# Mutating a minibinder against a Lachnospiraceae phosphoesterase

The target, a Lachnospiraceae phosphoesterase (possibly one domain of it): MRIAIISDTHSLLRPEVEEAISGCDRILHGGDIASKELYDRINDMAPCIFVRGNADREWAEDLPEDIEFEIAGFRFYMVHNIRHAKKDLSGIDFLVYGHSHRYEEKRVDGITYLNPGSCGPRRFTQPVTMMLMTIDDEGSVSIEKKDLSPILKRGAKYPPAKEMDKLIKSIIKDMNSNRTVDQISERNHIEKELVEQILQIYTTHPGIDIDGILNRMNPD

The starting minibinder, 66 residues long: QKVYEVKVQESGGRKYLRTMVREKGSRVSSVLLEFEVDPSLYKSDESFLKELDDLGLIENLKNLVR

Predicted complex (target, then binder):
Amino acid sequence: MRIAIISDTHSLLRPEVEEAISGCDRILHGGDIASKELYDRINDMAPCIFVRGNADREWAEDLPEDIEFEIAGFRFYMVHNIRHAKKDLSGIDFLVYGHSHRYEEKRVDGITYLNPGSCGPRRFTQPVTMMLMTIDDEGSVSIEKKDLSPILKRGAKYPPAKEMDKLIKSIIKDMNSNRTVDQISERNHIEKELVEQILQIYTTHPGIDIDGILNRMNPD
Amino acid sequence: QKVYEVKVQESGGRKYLRTMVREKGSRVSSVLLEFEVDPSLYKSDESFLKELDDLGLIENLKNLVR
């Protein structure tokens, strides 16, 4: 079972969001759809559950302000603004909300609180995000943050090949010295995306040497 | 209280080497880091993870997100 969790789309369905949703069995929308047209588009892609948000005007008068439902044996409660949540949350496994445009995953008193953030128009430097939830046959749940902000940026370039050898050595040394991705990015003055690209090759090809990494980074 | 795990999981028809976190006793995990893998390069997910563990890379993958 694969569930897309989105919110605060504000009349925009990004191609990357549409692609991620098309691979899902269910869609949860935390409100602020902001147009009937977008509601109809999302509703046609997979079985959906919507709540009404602040920006959802008269066209949305039949959408619930909050809703309780069940998927794969888990109890969900969804409300656009968590300040308006009902007080009795007994038996709820997941509380899904939106409004703040801030991605949040937290666990309080046995309830997992999920705000997918906003995948709509970008506001200043706020991340553009959504959630993907997978429930396997054993009842284990995996929650994946999908950050679309790096996709919206361009212009990353590789250093010269000779400097790449030194960089790759430094990144691997930092990994072996228990550094985080953020620390490696800062220490080597490179974007996290390049660190992750190099570490992906290194960890997914055990025993690979620097020449092997270089060859995989420079495909024709 | 936190448990970090490294697994291979399928998502959207592709396989990922994922570093995940959960609270002890919970069945809800969050994916903190993922790298797409090519399953044609190894015999099984279990043997691949064992090879990574033998190289010390499982612990290194966990430290990338701590």

The starting binder spans two patches of the target. Its strands and one loop meet the first, which includes Arg2, Phe94, Arg107 and Val141 through Glu144. Its third strand, the following loop and both helices meet the second, a largely helical surface formed by residues between Met175 and Pro206. All structures and effects on binding here are computed rather than measured, and reflect a prediction model's assessment of the interface.

## Strands and helices across both patches

Gly12Trp/Leu52Gly is predicted to bind far worse than the start. Binder Gly12 sits in a loop grazing target Arg2, while Leu52 in helix 1 rests against target Pro206. The mutant cannot be placed reliably on the target. A bulky ring could strain the loop, and glycine could both loosen the helix and remove packing, but the two effects cannot be separated. The start remains the working design.

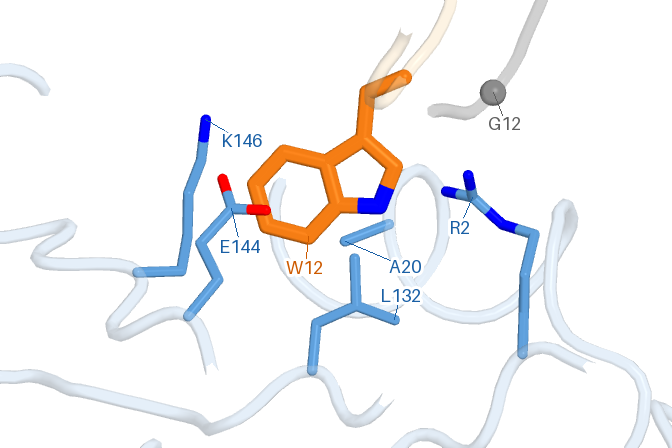
Gly12Trp with target Arg2, Ala20, Leu132, Glu144 and Lys146, showing the old side chain in gray, the new one in orange and target residues in blue. The close-ups each come from a single predicted structure, whose polar contacts are dashed; some don't hold up in repeat predictions, and the text doesn't count them.

With Phe35Tyr/Asn63Tyr, predicted affinity falls sharply. Binder Phe35 in strand 3 lies against target Glu196, Leu199 and Gln200, and Asn63 in helix 2 hydrogen-bonds to target Asn178. No dependable binding mode emerges for the pair. Burying a hydroxyl at 35 or crowding a small polar contact at 63 could each be responsible.

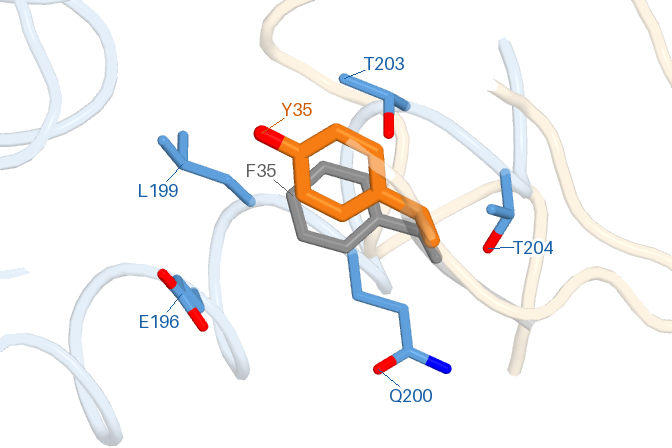
Phe35Tyr laid onto the earlier pose, with target Glu196, Leu199, Gln200, Thr203 and Thr204.

Ser11Gln is predicted to be tolerated, with no gain. The serine in binder strand 1 hydrogen-bonds to target Arg2, whereas the longer glutamine leans against it. This looks like an even trade, and serine stays.

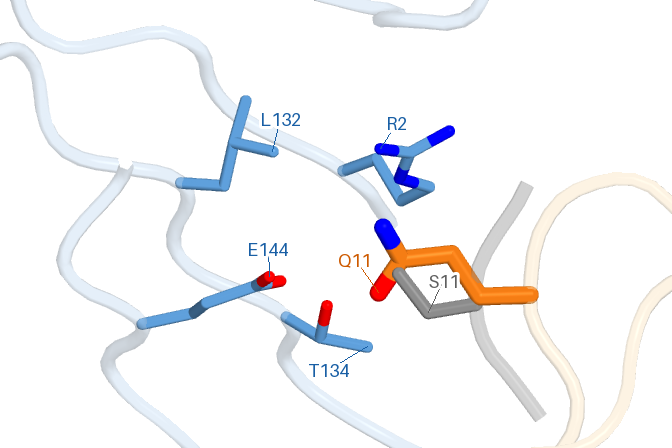
Ser11Gln with target Arg2, Leu132, Thr134 and Glu144.

## The loop facing target Thr204 and His205

Leu41His leaves predicted affinity about the same. The binder's loop leucine sits against target His205, which the histidine only brushes, so this packing probably contributes little.

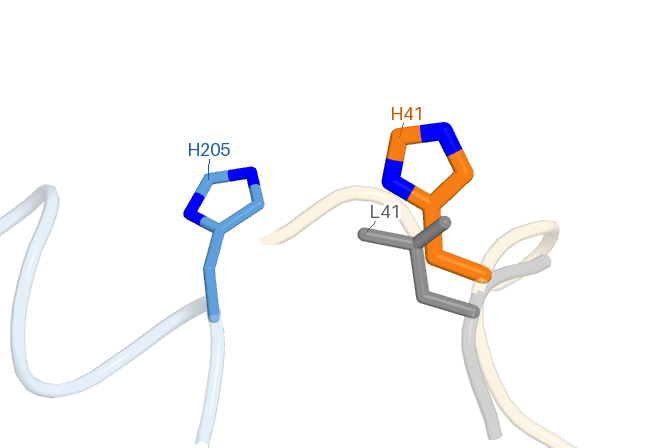
Leu41His beside target His205.

Leu41Ile is also predicted to be neutral. Isoleucine keeps a hydrophobic contact with target His205, and its different branching seems not to matter. Neither mutation at 41 is carried forward.

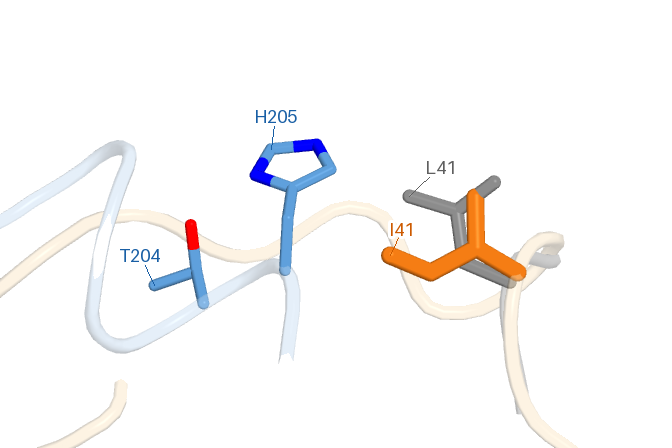
Leu41Ile beside target Thr204 and His205.

The Val37Gln candidate is predicted to bind about as well as the working design. Either side chain in this binder loop contacts target Thr204, whose methyl and hydroxyl groups can suit nonpolar or polar neighbors. Binder Leu17 picks up a contact with target Thr203 to no evident benefit, and valine is retained.

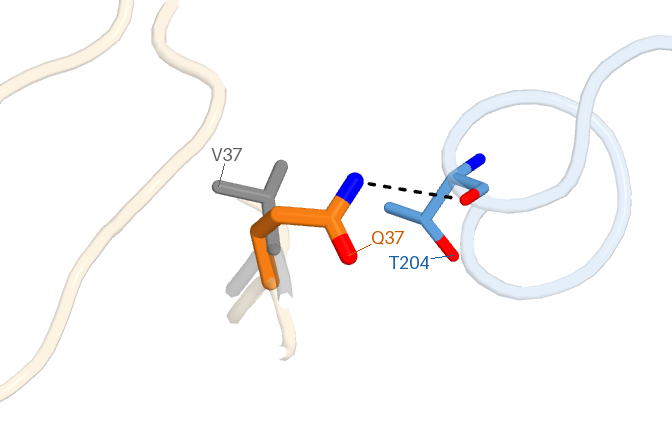
Val37Gln beside target Thr204.

## Around target Glu144 and Asn176

Glu34Arg/Asn60Lys is predicted to bind better. In binder strand 3, Glu34 puts a negative charge near target Glu144, and arginine turns that repulsion into a salt bridge. In helix 2, Asn60 touches target Met175 and hydrogen-bonds to Asn176. The longer lysine lies along both and hydrogen-bonds to the Asn176 backbone and to Asn178.

Elsewhere, binder Gln9 and Glu36 lose hydrogen bonds to target Ser142 and Gln200, respectively, and binder Leu57 eases away from target Tyr202. Either mutation could supply the net gain, and both enter the working design.

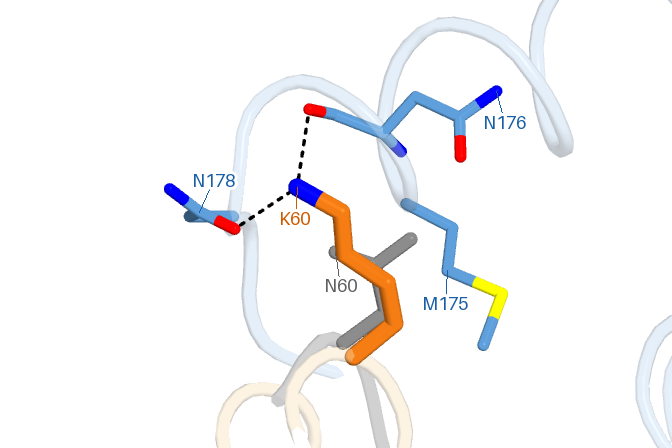
Asn60Lys with target Met175, Asn176 and Asn178.

Predicted affinity hardly moves with Arg18Glu/Arg34Ser. Both binder arginines, in strands 2 and 3, form salt bridges with target Glu144. Afterwards, Glu18 brings a like charge close to it and Ser34 scarcely reaches it, while the binder's Gln9 and Glu36 hydrogen bonds return. Those bonds may compensate, or charge pairing here may simply be worth little. The pair is not adopted.

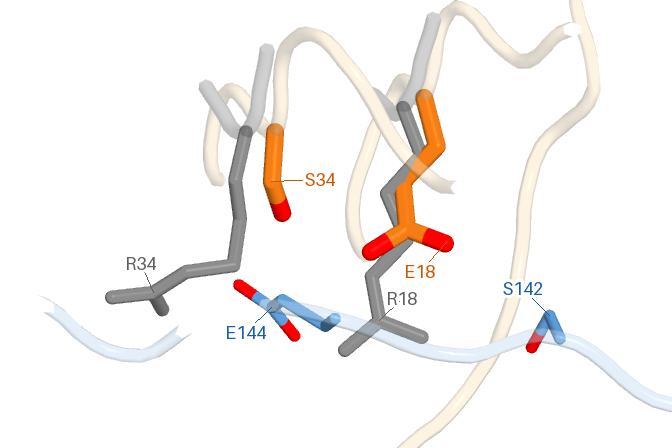
Arg18Glu/Arg34Ser with target Ser142 and Glu144.

## The loop facing target Phe94

Val28Glu is predicted to be advantageous. The binder's loop valine nestles against target Phe94, Val141 and Ile143, whereas glutamate, a poor match for that hydrophobic surface, makes no lasting contact. Binder Ser11, Arg18 and Ser26 also lose their polar links to target Arg2, Glu144 and Arg107, respectively. These losses do not explain the improvement, though they suggest that the first patch is dispensable. Glu28 joins the working design.

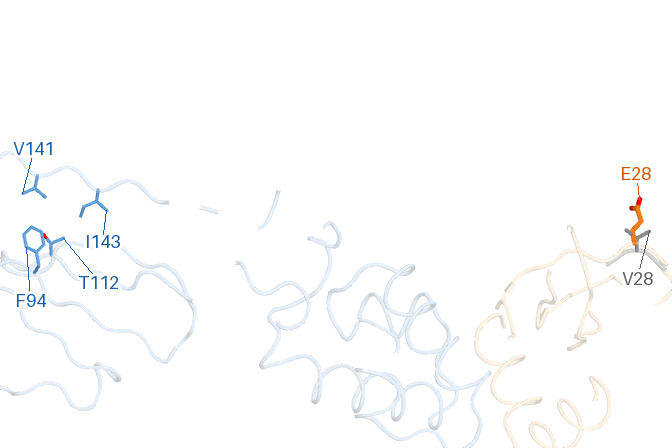
Val28Glu with target Phe94, Thr112, Val141 and Ile143.

## Along target Glu196 to Thr204

Phe35Arg is predicted to be severely damaging. The binder's aromatic ring covers target Glu196, Leu199 and Gln200, and with arginine the complex has no trustworthy arrangement. Although arginine could in principle pair with Glu196, this spot appears to need a flat, nonpolar group. That reading also fits the earlier candidate containing Phe35Tyr, and phenylalanine stays.

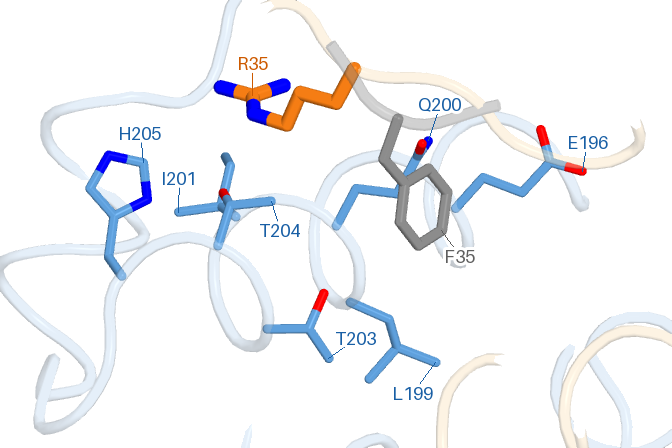
Phe35Arg with target Glu196, Leu199, Gln200, Thr203 and neighboring residues.

Leu17Pro brings a large fall in predicted affinity and is dropped. Binder Leu17 only skims target Thr203 and Thr204, yet the proline variant cannot be positioned with confidence. The likely cause is damage to strand 2, since proline restricts the backbone and lacks the amide hydrogen used in sheet pairing.

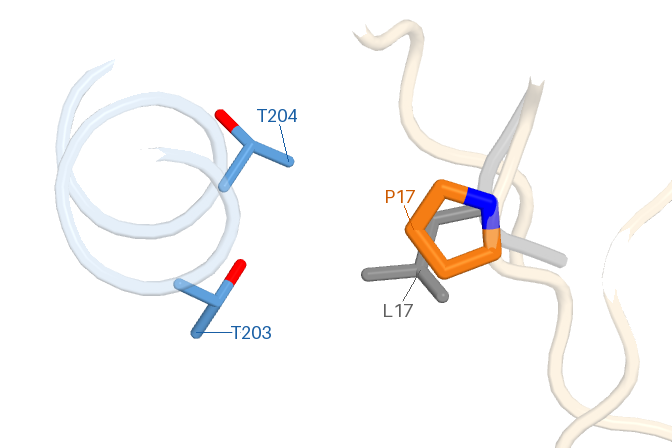
Leu17Pro near target Thr203 and Thr204.

With Leu57Tyr, predicted affinity rises. The leucine in binder helix 2 makes only glancing contact with target Met175 and Tyr202. Tyrosine settles against target Tyr202 and Thr203 and hydrogen-bonds to Tyr202, so its longer reach and polar tip plausibly suit this aromatic, hydroxyl-bearing surface. Binder Leu52 and Leu61 give up packing against target Pro206 and Met175, respectively. Tyr57 is carried forward.

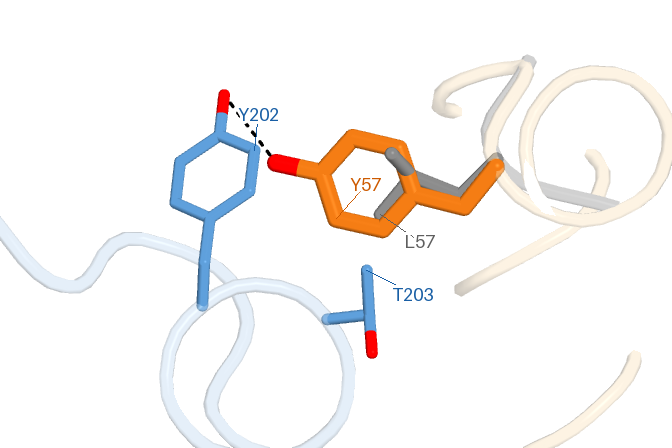
Leu57Tyr with target Tyr202 and Thr203, the old binder laid onto the new pose.

## The binder's sheet and first helix

Thr19Val/Arg34Phe is predicted to bind much worse. In the current working design, neither Thr19 in strand 2 nor Arg34 in strand 3 keeps a stable contact with the target, yet the mutant finds no convincing placement. Both mutations make the sheet more hydrophobic, but direct contacts offer no explanation, and the pair is discarded.

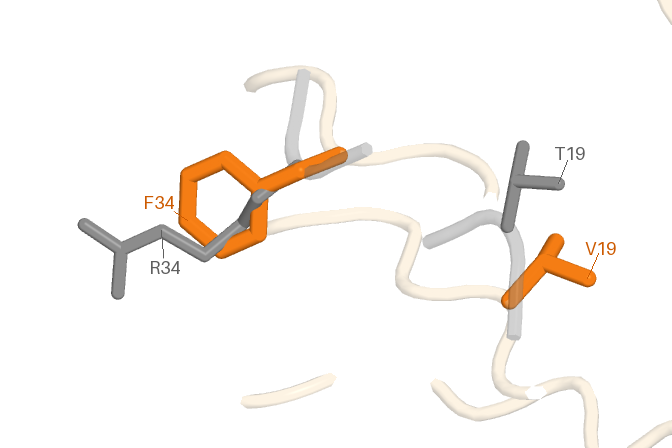
Thr19Val/Arg34Phe laid onto the earlier pose, with no target residue near enough to draw.

For Phe48Tyr/Glu51Asp, predicted affinity falls steeply. In binder helix 1, Phe48 presses against target Thr204 and Pro206, and Glu51 also meets Pro206. Tyr48 merely grazes target Thr203 and Thr204, while the shorter Asp51 has no persistent partner. Lost packing around the proline ring is a reasonable explanation, although neither mutation can be blamed individually. The working design is unchanged.

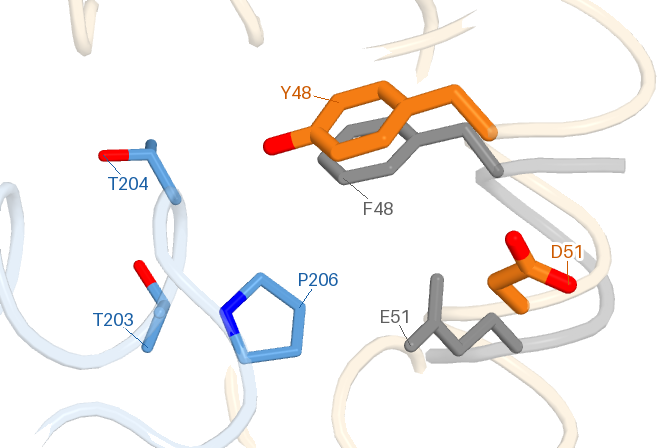
Phe48Tyr/Glu51Asp with target Thr203, Thr204 and Pro206.

Arg34Phe alone is predicted to be highly damaging and is not kept. Binder Arg34 has no regular target contact to lose, but phenylalanine again leaves the binding mode uncertain, so the damage does not require Thr19Val. Glutamate, arginine and serine are all accommodated here in earlier designs. Perhaps the position needs to stay polar, with an exposed ring encouraging other folds or orientations.

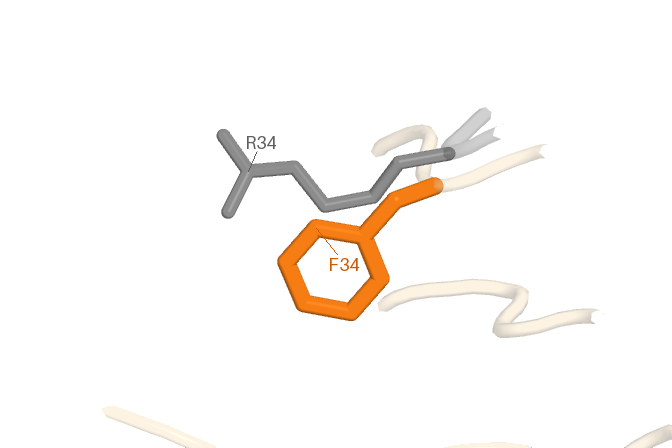
Arg34Phe laid onto the earlier pose, with no target residue close enough to show.

## What the target wants

The best design overall is Val28Glu/Glu34Arg/Leu57Tyr/Asn60Lys. It is predicted to bind far better than the start, with a confidently modelled interface confined to the helical patch.

Its sequence: QKVYEVKVQESGGRKYLRTMVREKGSRESSVLLRFEVDPSLYKSDESFLKELDDLGYIEKLKNLVR

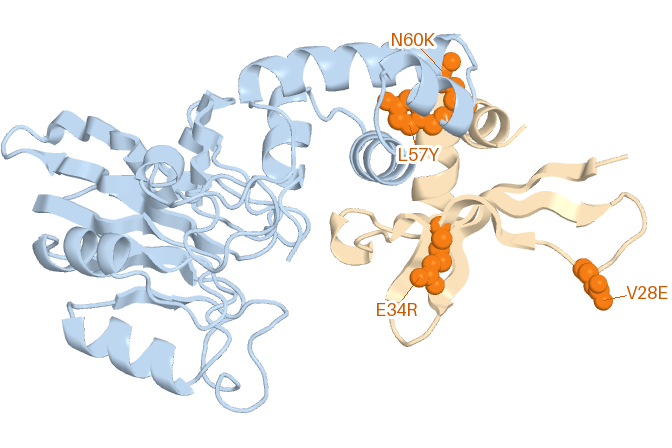
The whole final complex, with the target in pale blue, the binder in pale orange and side chains that differ from the start as orange spheres.

The predictions favor nonpolar and aromatic coverage of the target from Glu196 to Pro206. Binder Phe35 covers target Glu196, Leu199 and Gln200, supported by binder Leu33 and a backbone hydrogen bond from Glu36. Binder Phe48, Glu51 and Leu55 gather around target Pro206, while a ring that can hydrogen-bond, as in Tyr57, suits target Tyr202.

Further along helix 2, the favored chemistry is mixed. The binder's long Lys60 lies on target Met175 and Asn176, and its small, polar Asn63 hydrogen-bonds to target Asn178. Binder Leu64 fits against target Met175, Val181 and Leu199, with a backbone hydrogen bond to Val181.

Binder positions 11, 37 and 41 tolerate the substitutions tried, and contacts around target Phe94 and Glu144 appear expendable. The predictions argue against arginine at binder position 35, proline at 17 and phenylalanine at 34. They also disfavor Gly12Trp/Leu52Gly, Phe35Tyr/Asn63Tyr and Phe48Tyr/Glu51Asp as pairs. Even a residue with little or no target contact can be decisive for predicted binding.